User: The target is a bacterial YcfA-like protein, and the binder is a nanobody. What site does it address?

Target sequence: MKSISGKKLCKIIEKLGWQLKRVTGSHHIYTKENKEAILVIPVHGNRDLPIGTLKQIMKDANLTENDL

Starting nanobody: EVQLVESGGGLVQPGGSLRLSCAASGFSIRDIPAIGWVRRAPGKGEELVARLLPRYGFTSYADSVKGRFTISADISKNTAYLQMNSLRVEDTAVYYCAKSSNPIVFLISNFDYWGQGTLVTVSS

Predicted structure:
């Protein structure tokens, strides 16, 4: 699986109903109504996320490769 | 050695208030990914009622307590707090302070260290 940037991931999850609640430095914090998970997405321009970070965020957000 | 020591539980009437404290040692609250409060009521599972992400100054609450409970921390005392207002009988539970070492995931299952708990009873 190929990684993507935090910037691109933020756009994807916003379309899926995740709401940006706070930006602290490079970290964008999202929640979604009726979801326990909090997503903390590092955004460093167009740099891709580490693949392990991406996979964990995808798990928490219930995303698959098809959503990317 | 990591320790979390809760205090401030007790008996309170409906509509009342309590402030729980969680004294941390063996780590600095400033430096951990998350600290939170979990409650366990008789006949019910565990509920993560409040989380604080110290790096981001971000707090999150369960819907059942939103607007009534406030999590905070005093870094100089290395102590977290849960201010509980407008208490209801259904808030009766043992309240645990818990921390997470996971920098990415903040679900209840990732809170890897829990204190011994403090009992809160809301009853007339």
């Amino acid at each position: 699986m190929k990684s993507i940037s935090g910037k691109k991931l933020c756009k994807i999850i916003e379309k899926l109903g995740w709401q940006l609640k706070r930006v602290t430095g490079s970290h964008h914090i999202y929640t979604k109504e009726n979801k326990e998970a909090i997503l903390v997405i590092p955004v460093h321009g167009n740099r891709d996320l580490p693949i392990g970070t991406l996979k964990q965020i995808m798990k928490d957000a219930n995303l698959t490769e098809n959503d990317l | 050695e990591v320790q979390l020591v809760e205090s401030g539980g007790g008996l309170v009437q409906p509509g009342g208030s309590l402030r729980l404290s969680c004294a941390a040692s063996g780590f600095s609250i400033r430096d951990i990914p998350a600290i939170g409060w979990v409650r366990r009521a008789p006949g019910k599972g565990e509920e993560l009622v409040a989380r604080l992400l110290p790096r981001y100054g971000f707090t999150s609450y369960a819907d059942s307590v939103k607007g009534r409970f406030t999590i905070s921390a005093d870094i100089s005392k290395n102590t977290a707090y849960l201010q509980m207002n407008s208490l209801r009988v259904e808030d009766t539970a043992v309240y645990y302070c818990a921390k997470s070492s996971n920098p990415i995931v903040f679900l209840i299952s990732n809170f890897d260290y829990w204190g011994q708990g403090t009992l809160v009873t809301v009853s007339s």

Model: The site spans target strands (including R22, T24, H27, I29, L39 and V40), a loop (E36, A37 and I38) and a helical patch (T53, Q56, I57 and D60). The nanobody's CDR2 faces the strands and loop, while its CDR3 reaches from the helical patch to the loop. All structures and outcomes here come from prediction, not measurement. Numbering is sequential along each chain, not by an antibody scheme.

User: Assess whether the nanobody mutation Y56R damages binding to the target.

Model: It does; predicted binding suffers. In CDR2, Y56 rests against target T24, H27, I29 and V40 and makes a backbone hydrogen bond to R22. With arginine, the nanobody cannot be placed reliably, perhaps because a charge suits this partly hydrophobic patch poorly. The starting design remains the current lead.

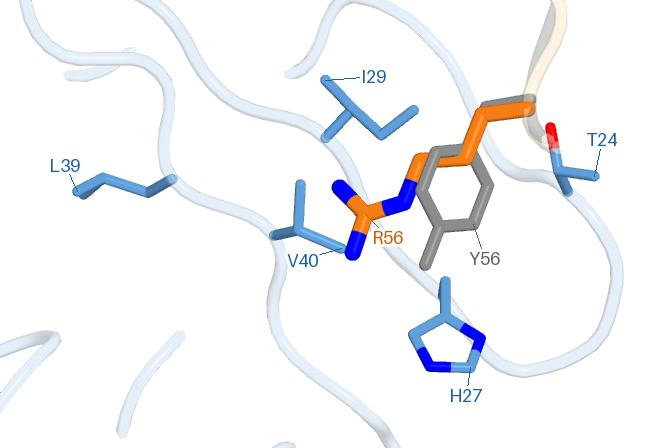
Y56R laid onto the earlier design's pose, with the old side chain gray, the new one orange and target T24, H27, I29, L39 and V40 blue. Throughout, dashed lines are the polar contacts of just the one model drawn; some don't hold up in repeat predictions, and the text doesn't count them.

User: Does F58D confer improved recognition of the target?

Model: No, modelled recognition worsens. F58, also in CDR2, lies against target K21, R22, I29, T31 and I38. Aspartate could in principle pair with the basic residues, but the variant has no dependable binding mode. The ring's broad nonpolar surface probably matters more, and F58 stays.

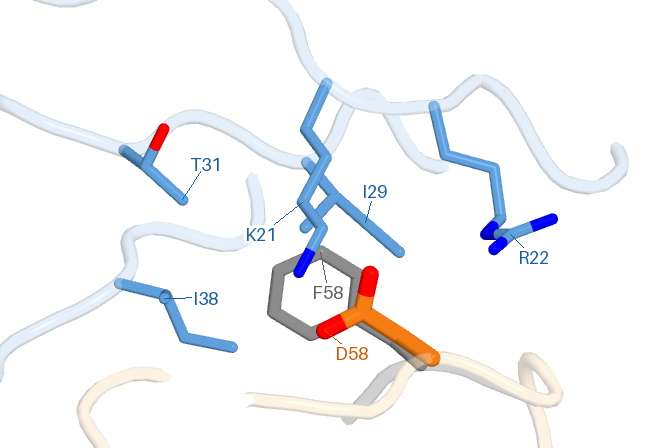
F58D with target K21, R22, I29, T31 and I38.

User: Tell me whether V105Y improves affinity.

Model: No, predicted affinity drops. V105 in CDR3 sits against target Q56 and D60, and tyrosine leaves the complex uncertain. The large ring may not fit beside the helix, so valine is kept.

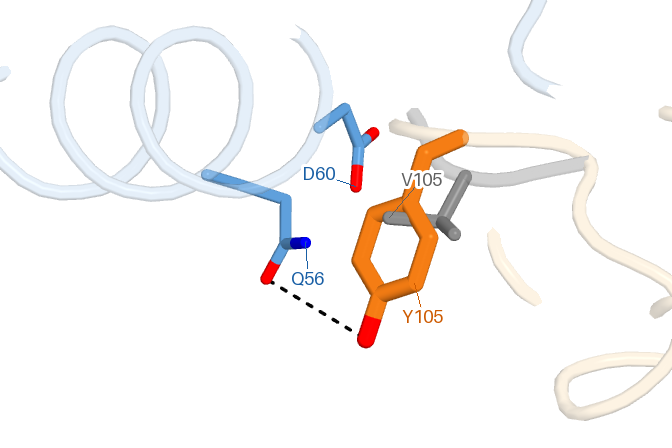
V105Y beside target Q56 and D60.

User: Does I108L tend to improve or spoil binding?

Model: It tends to improve predicted binding. This CDR3 residue keeps its backbone hydrogen bond to target E36 but no longer leans on that residue. The contacts don't explain the gain. The I108L variant becomes the current lead.

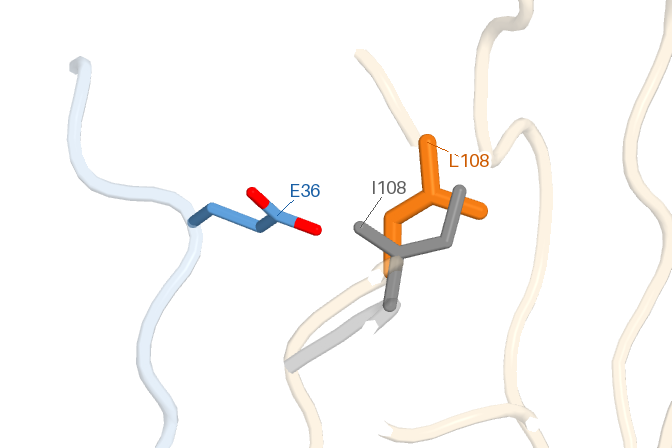
I108L next to target E36.

User: Assess whether R51Y damages the current lead's binding.

Model: It does; modelled binding suffers badly. R51 in CDR2 hydrogen-bonds to the backbone of target E36 and touches I38. The tyrosine variant yields no trustworthy complex, plausibly because a rigid ring cannot reproduce arginine's reach and hydrogen-bond geometry. R51 stays.

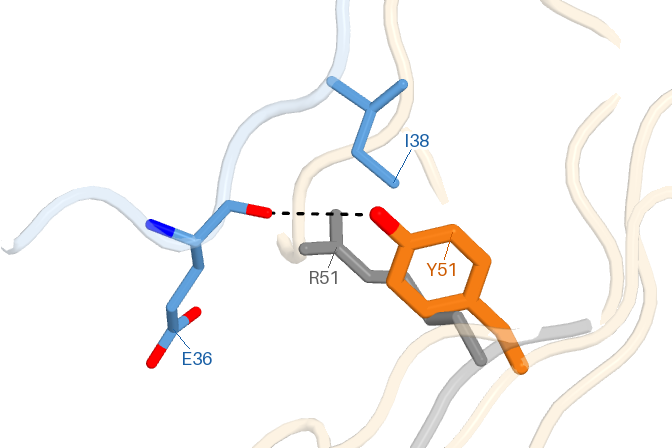
R51Y with target E36 and I38.

User: Does N102R give better recognition?

Model: No; predicted recognition is essentially unaffected. N102 in CDR3 has no consistent target contact, whereas arginine forms a salt bridge with target D60. Nanobody I104 gains a main-chain hydrogen bond with target V40 and contact with I57, and nanobody V105 reaches target L39, but both lose target Q56. Gains and losses may cancel, and the mutation is not carried forward.

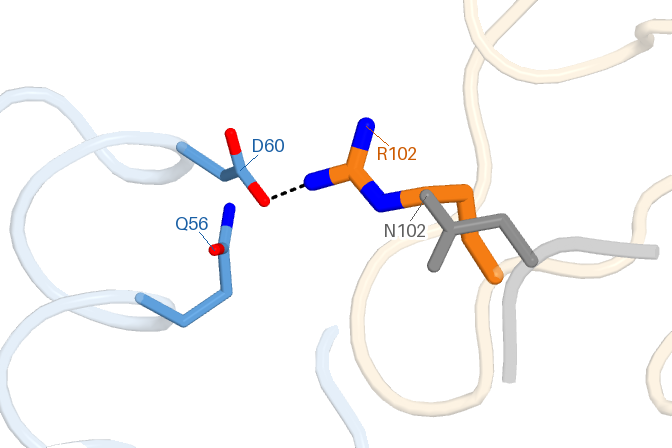
N102R near target Q56 and D60.

User: Does Y56N improve affinity for the target?

Model: No, computed affinity drops sharply. In the current lead, Y56 makes backbone hydrogen bonds to target R22 and T24 and covers T24, H27, I29 and V40. With asparagine, no reliable arrangement emerges. A short polar side chain likely covers that patch poorly, so tyrosine stays.

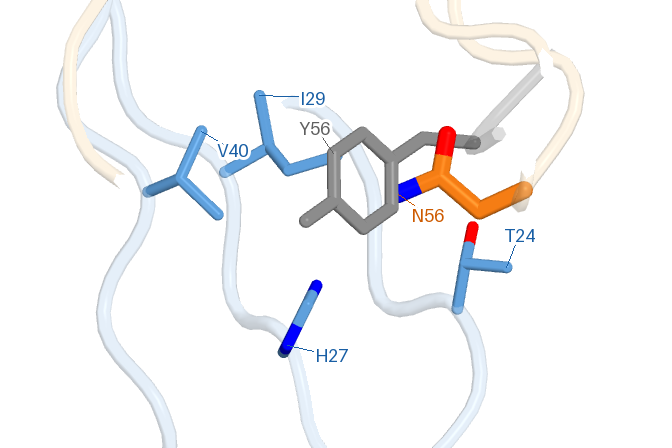
Y56N with target T24, H27, I29 and V40.

User: Is L107T likely to improve binding or spoil it?

Model: It seems to do neither in the prediction. L107 in CDR3 touches target E36 and A37, while threonine keeps only A37. Leucine's contact with E36 therefore appears to add little. The current lead is unchanged.

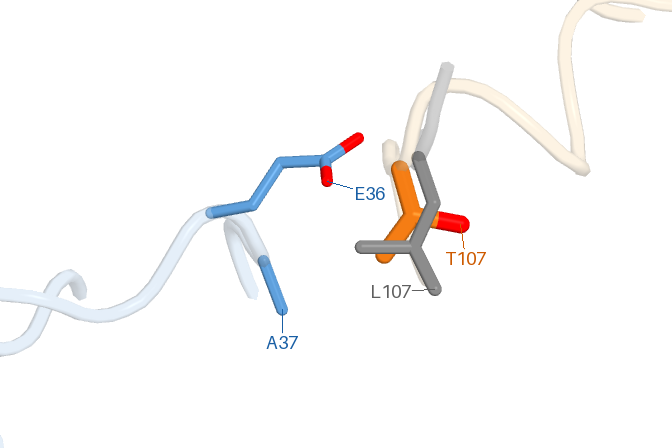
L107T beside target E36 and A37.

User: Assess whether Y56P harms binding.

Model: It does; binding is expected to suffer. Tyrosine's contacts along the target strands give way to an uncertain placement. Proline constrains the backbone and lacks an amide hydrogen, so it may disturb the hydrogen bonds to target R22 and T24, besides covering less surface. It is not kept.

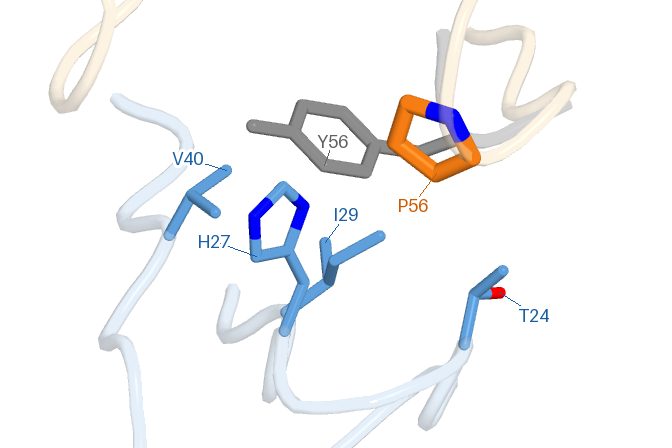
Y56P with target T24, H27, I29 and V40.

User: Does F106I confer improved recognition?

Model: Yes, predicted recognition improves greatly. F106 in CDR3 lies against target I38 and V40. Isoleucine gives up V40, keeps I38 and adds a main-chain hydrogen bond with it. Nanobody I104 gains a similar bond with target V40 and trades contact with Q56 for I57, while nanobody N102 now hydrogen-bonds to target Q56.

Beta-branched residues favor extended backbones, so isoleucine may help CDR3 pair with the target like an added strand. The V40 bond also appears with N102R, without benefit, so it is unlikely to be the whole explanation. F106I+I108L is now the current lead.

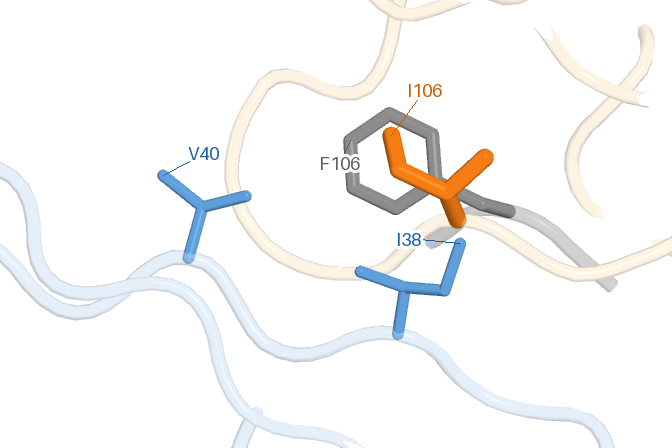
F106I with target I38 and V40.

User: Tell me whether V105R raises affinity.

Model: No, predicted affinity falls steeply. V105 now nestles among target L39, Q56 and D60. Arginine gives no credible complex despite the nearby acid. Together with V105Y, this suggests a space too tight for large side chains, and valine stays.

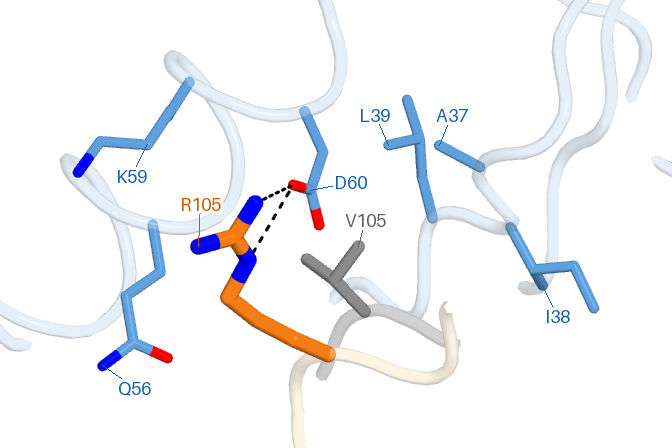
V105R amid target A37, I38, L39, Q56, K59 and D60.

User: Does I104R tend to help or spoil binding?

Model: It tends to spoil modelled binding. Arginine keeps isoleucine's main-chain bond with target V40 and its contacts with T53 and I57, and adds P42. Nanobody Y56 gains a hydrogen bond to target H27 and nanobody V105 reaches target I57, but nanobody N102 loses its bond to target Q56. That loss, or the cost of placing a charge against nonpolar residues, may outweigh the additions. I104 is retained.

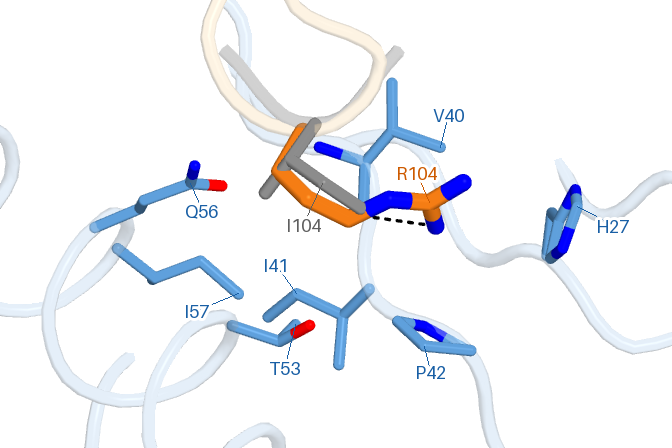
I104R with target residues including V40, P42, T53, Q56 and I57.

User: Assess whether L107R damages binding.

Model: It doesn't; predicted binding improves. Arginine preserves leucine's contacts with target E36 and A37 and extends to D60, forming a salt bridge. Nanobody I104 also regains target Q56. Arginine's aliphatic stem probably stands in for leucine while its charged tip supplies a pairing that neither leucine nor threonine can. F106I+L107R+I108L becomes the current lead.

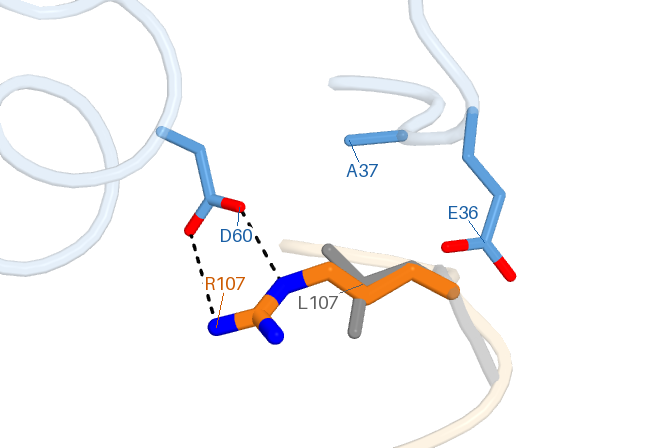
L107R with target E36, A37 and D60.

User: Does Y56L improve recognition of the target?

Model: No; modelled recognition is about the same. Like tyrosine, leucine covers target T24, H27, I29 and V40 and makes the backbone hydrogen bond to R22. It adds one to T24, and nanobody G57 gains one to target R22. Set beside arginine, asparagine and proline, this suggests the position needs hydrophobic bulk on an ordinary backbone, though not necessarily a ring. The current lead keeps Y56.

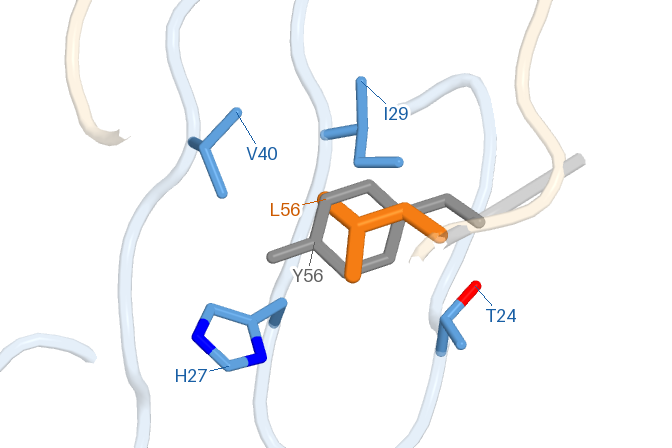
Y56L with target T24, H27, I29 and V40.

User: Tell me whether R55L improves affinity.

Model: No, predicted affinity is steady. Either residue at this CDR2 position only grazes target T24, which probably explains why removing the charge matters little. Nanobody Y56 gains a backbone hydrogen bond to target T24 without evident benefit, and R55 stays.

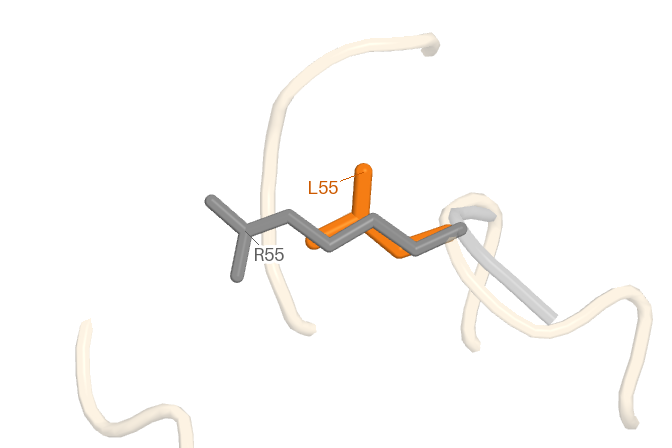
R55L, with no target residue near enough to be drawn.

User: Does L53W tend to improve or spoil binding?

Model: It is predicted to spoil it severely. L53 in CDR2 rests on target I38, and tryptophan leaves the nanobody without a convincing placement. Nanobody R51, F58 and I106 also gather around that target residue, so there is probably no room for an indole. Leucine is kept.

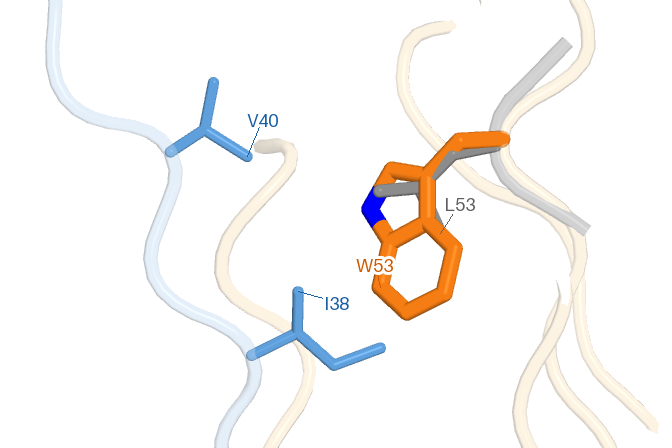
L53W laid onto the earlier design's pose, with target I38 and V40.

User: Assess whether I104T weakens binding.

Model: It doesn't; computed binding is stable. Threonine loses contact with target T53 but retains Q56, I57 and the main-chain bond with V40. Since arginine also keeps that bond yet fares worse, a compact, uncharged side chain seems to suit this position. The current lead stands.

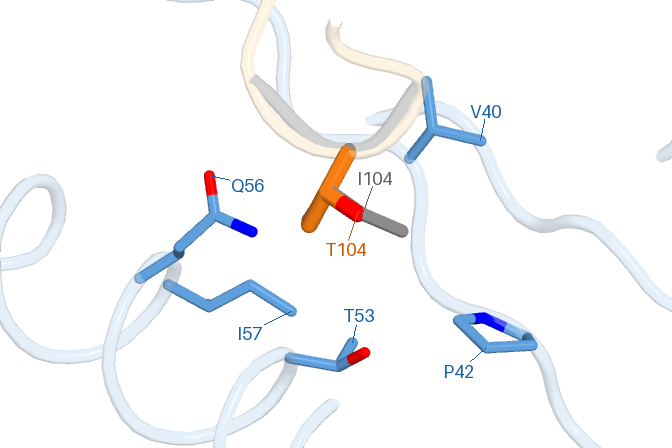
I104T with target V40, P42, T53, Q56 and I57.

User: Which variant ranks best overall?

Model: F106I+L107R+I108L ranks far above the starting design, and its interface is predicted with confidence.

Its sequence: EVQLVESGGGLVQPGGSLRLSCAASGFSIRDIPAIGWVRRAPGKGEELVARLLPRYGFTSYADSVKGRFTISADISKNTAYLQMNSLRVEDTAVYYCAKSSNPIVIRLSNFDYWGQGTLVTVSS

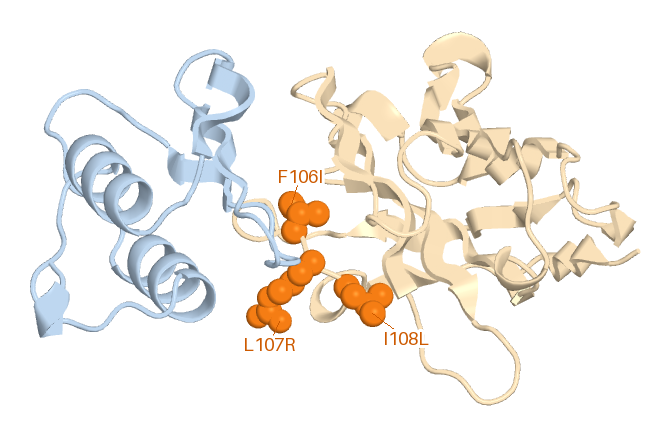
The whole final complex, with the target pale blue, the nanobody pale orange and side chains that differ from the start as orange spheres.

User: What does this target want from a binder?

Model: In CDR2, the predictions favor hydrophobic cover for the target strands, from tyrosine or leucine at 56 and phenylalanine at 58. They also favor L53 against target I38 and R51 hydrogen-bonding to the backbone of target E36. Nanobody position 55 accepts either arginine or leucine.

In CDR3, they favor main-chain pairing with target I38 and V40, supported by beta-branched side chains: isoleucine or threonine at 104, valine at 105 and isoleucine at 106. Arginine at 107 reaches target D60, and leucine is preferred to isoleucine at 108 for reasons the contacts leave open.

The predictions argue against large side chains at 105, tryptophan at 53, tyrosine at 51, aspartate at 58, arginine at 104, and arginine, asparagine or proline at 56. Charge pairing depends on placement: near target D60, arginine is predicted to be neutral in effect at 102, very harmful at 105 and helpful at 107, where it adds a salt bridge while preserving the existing contacts.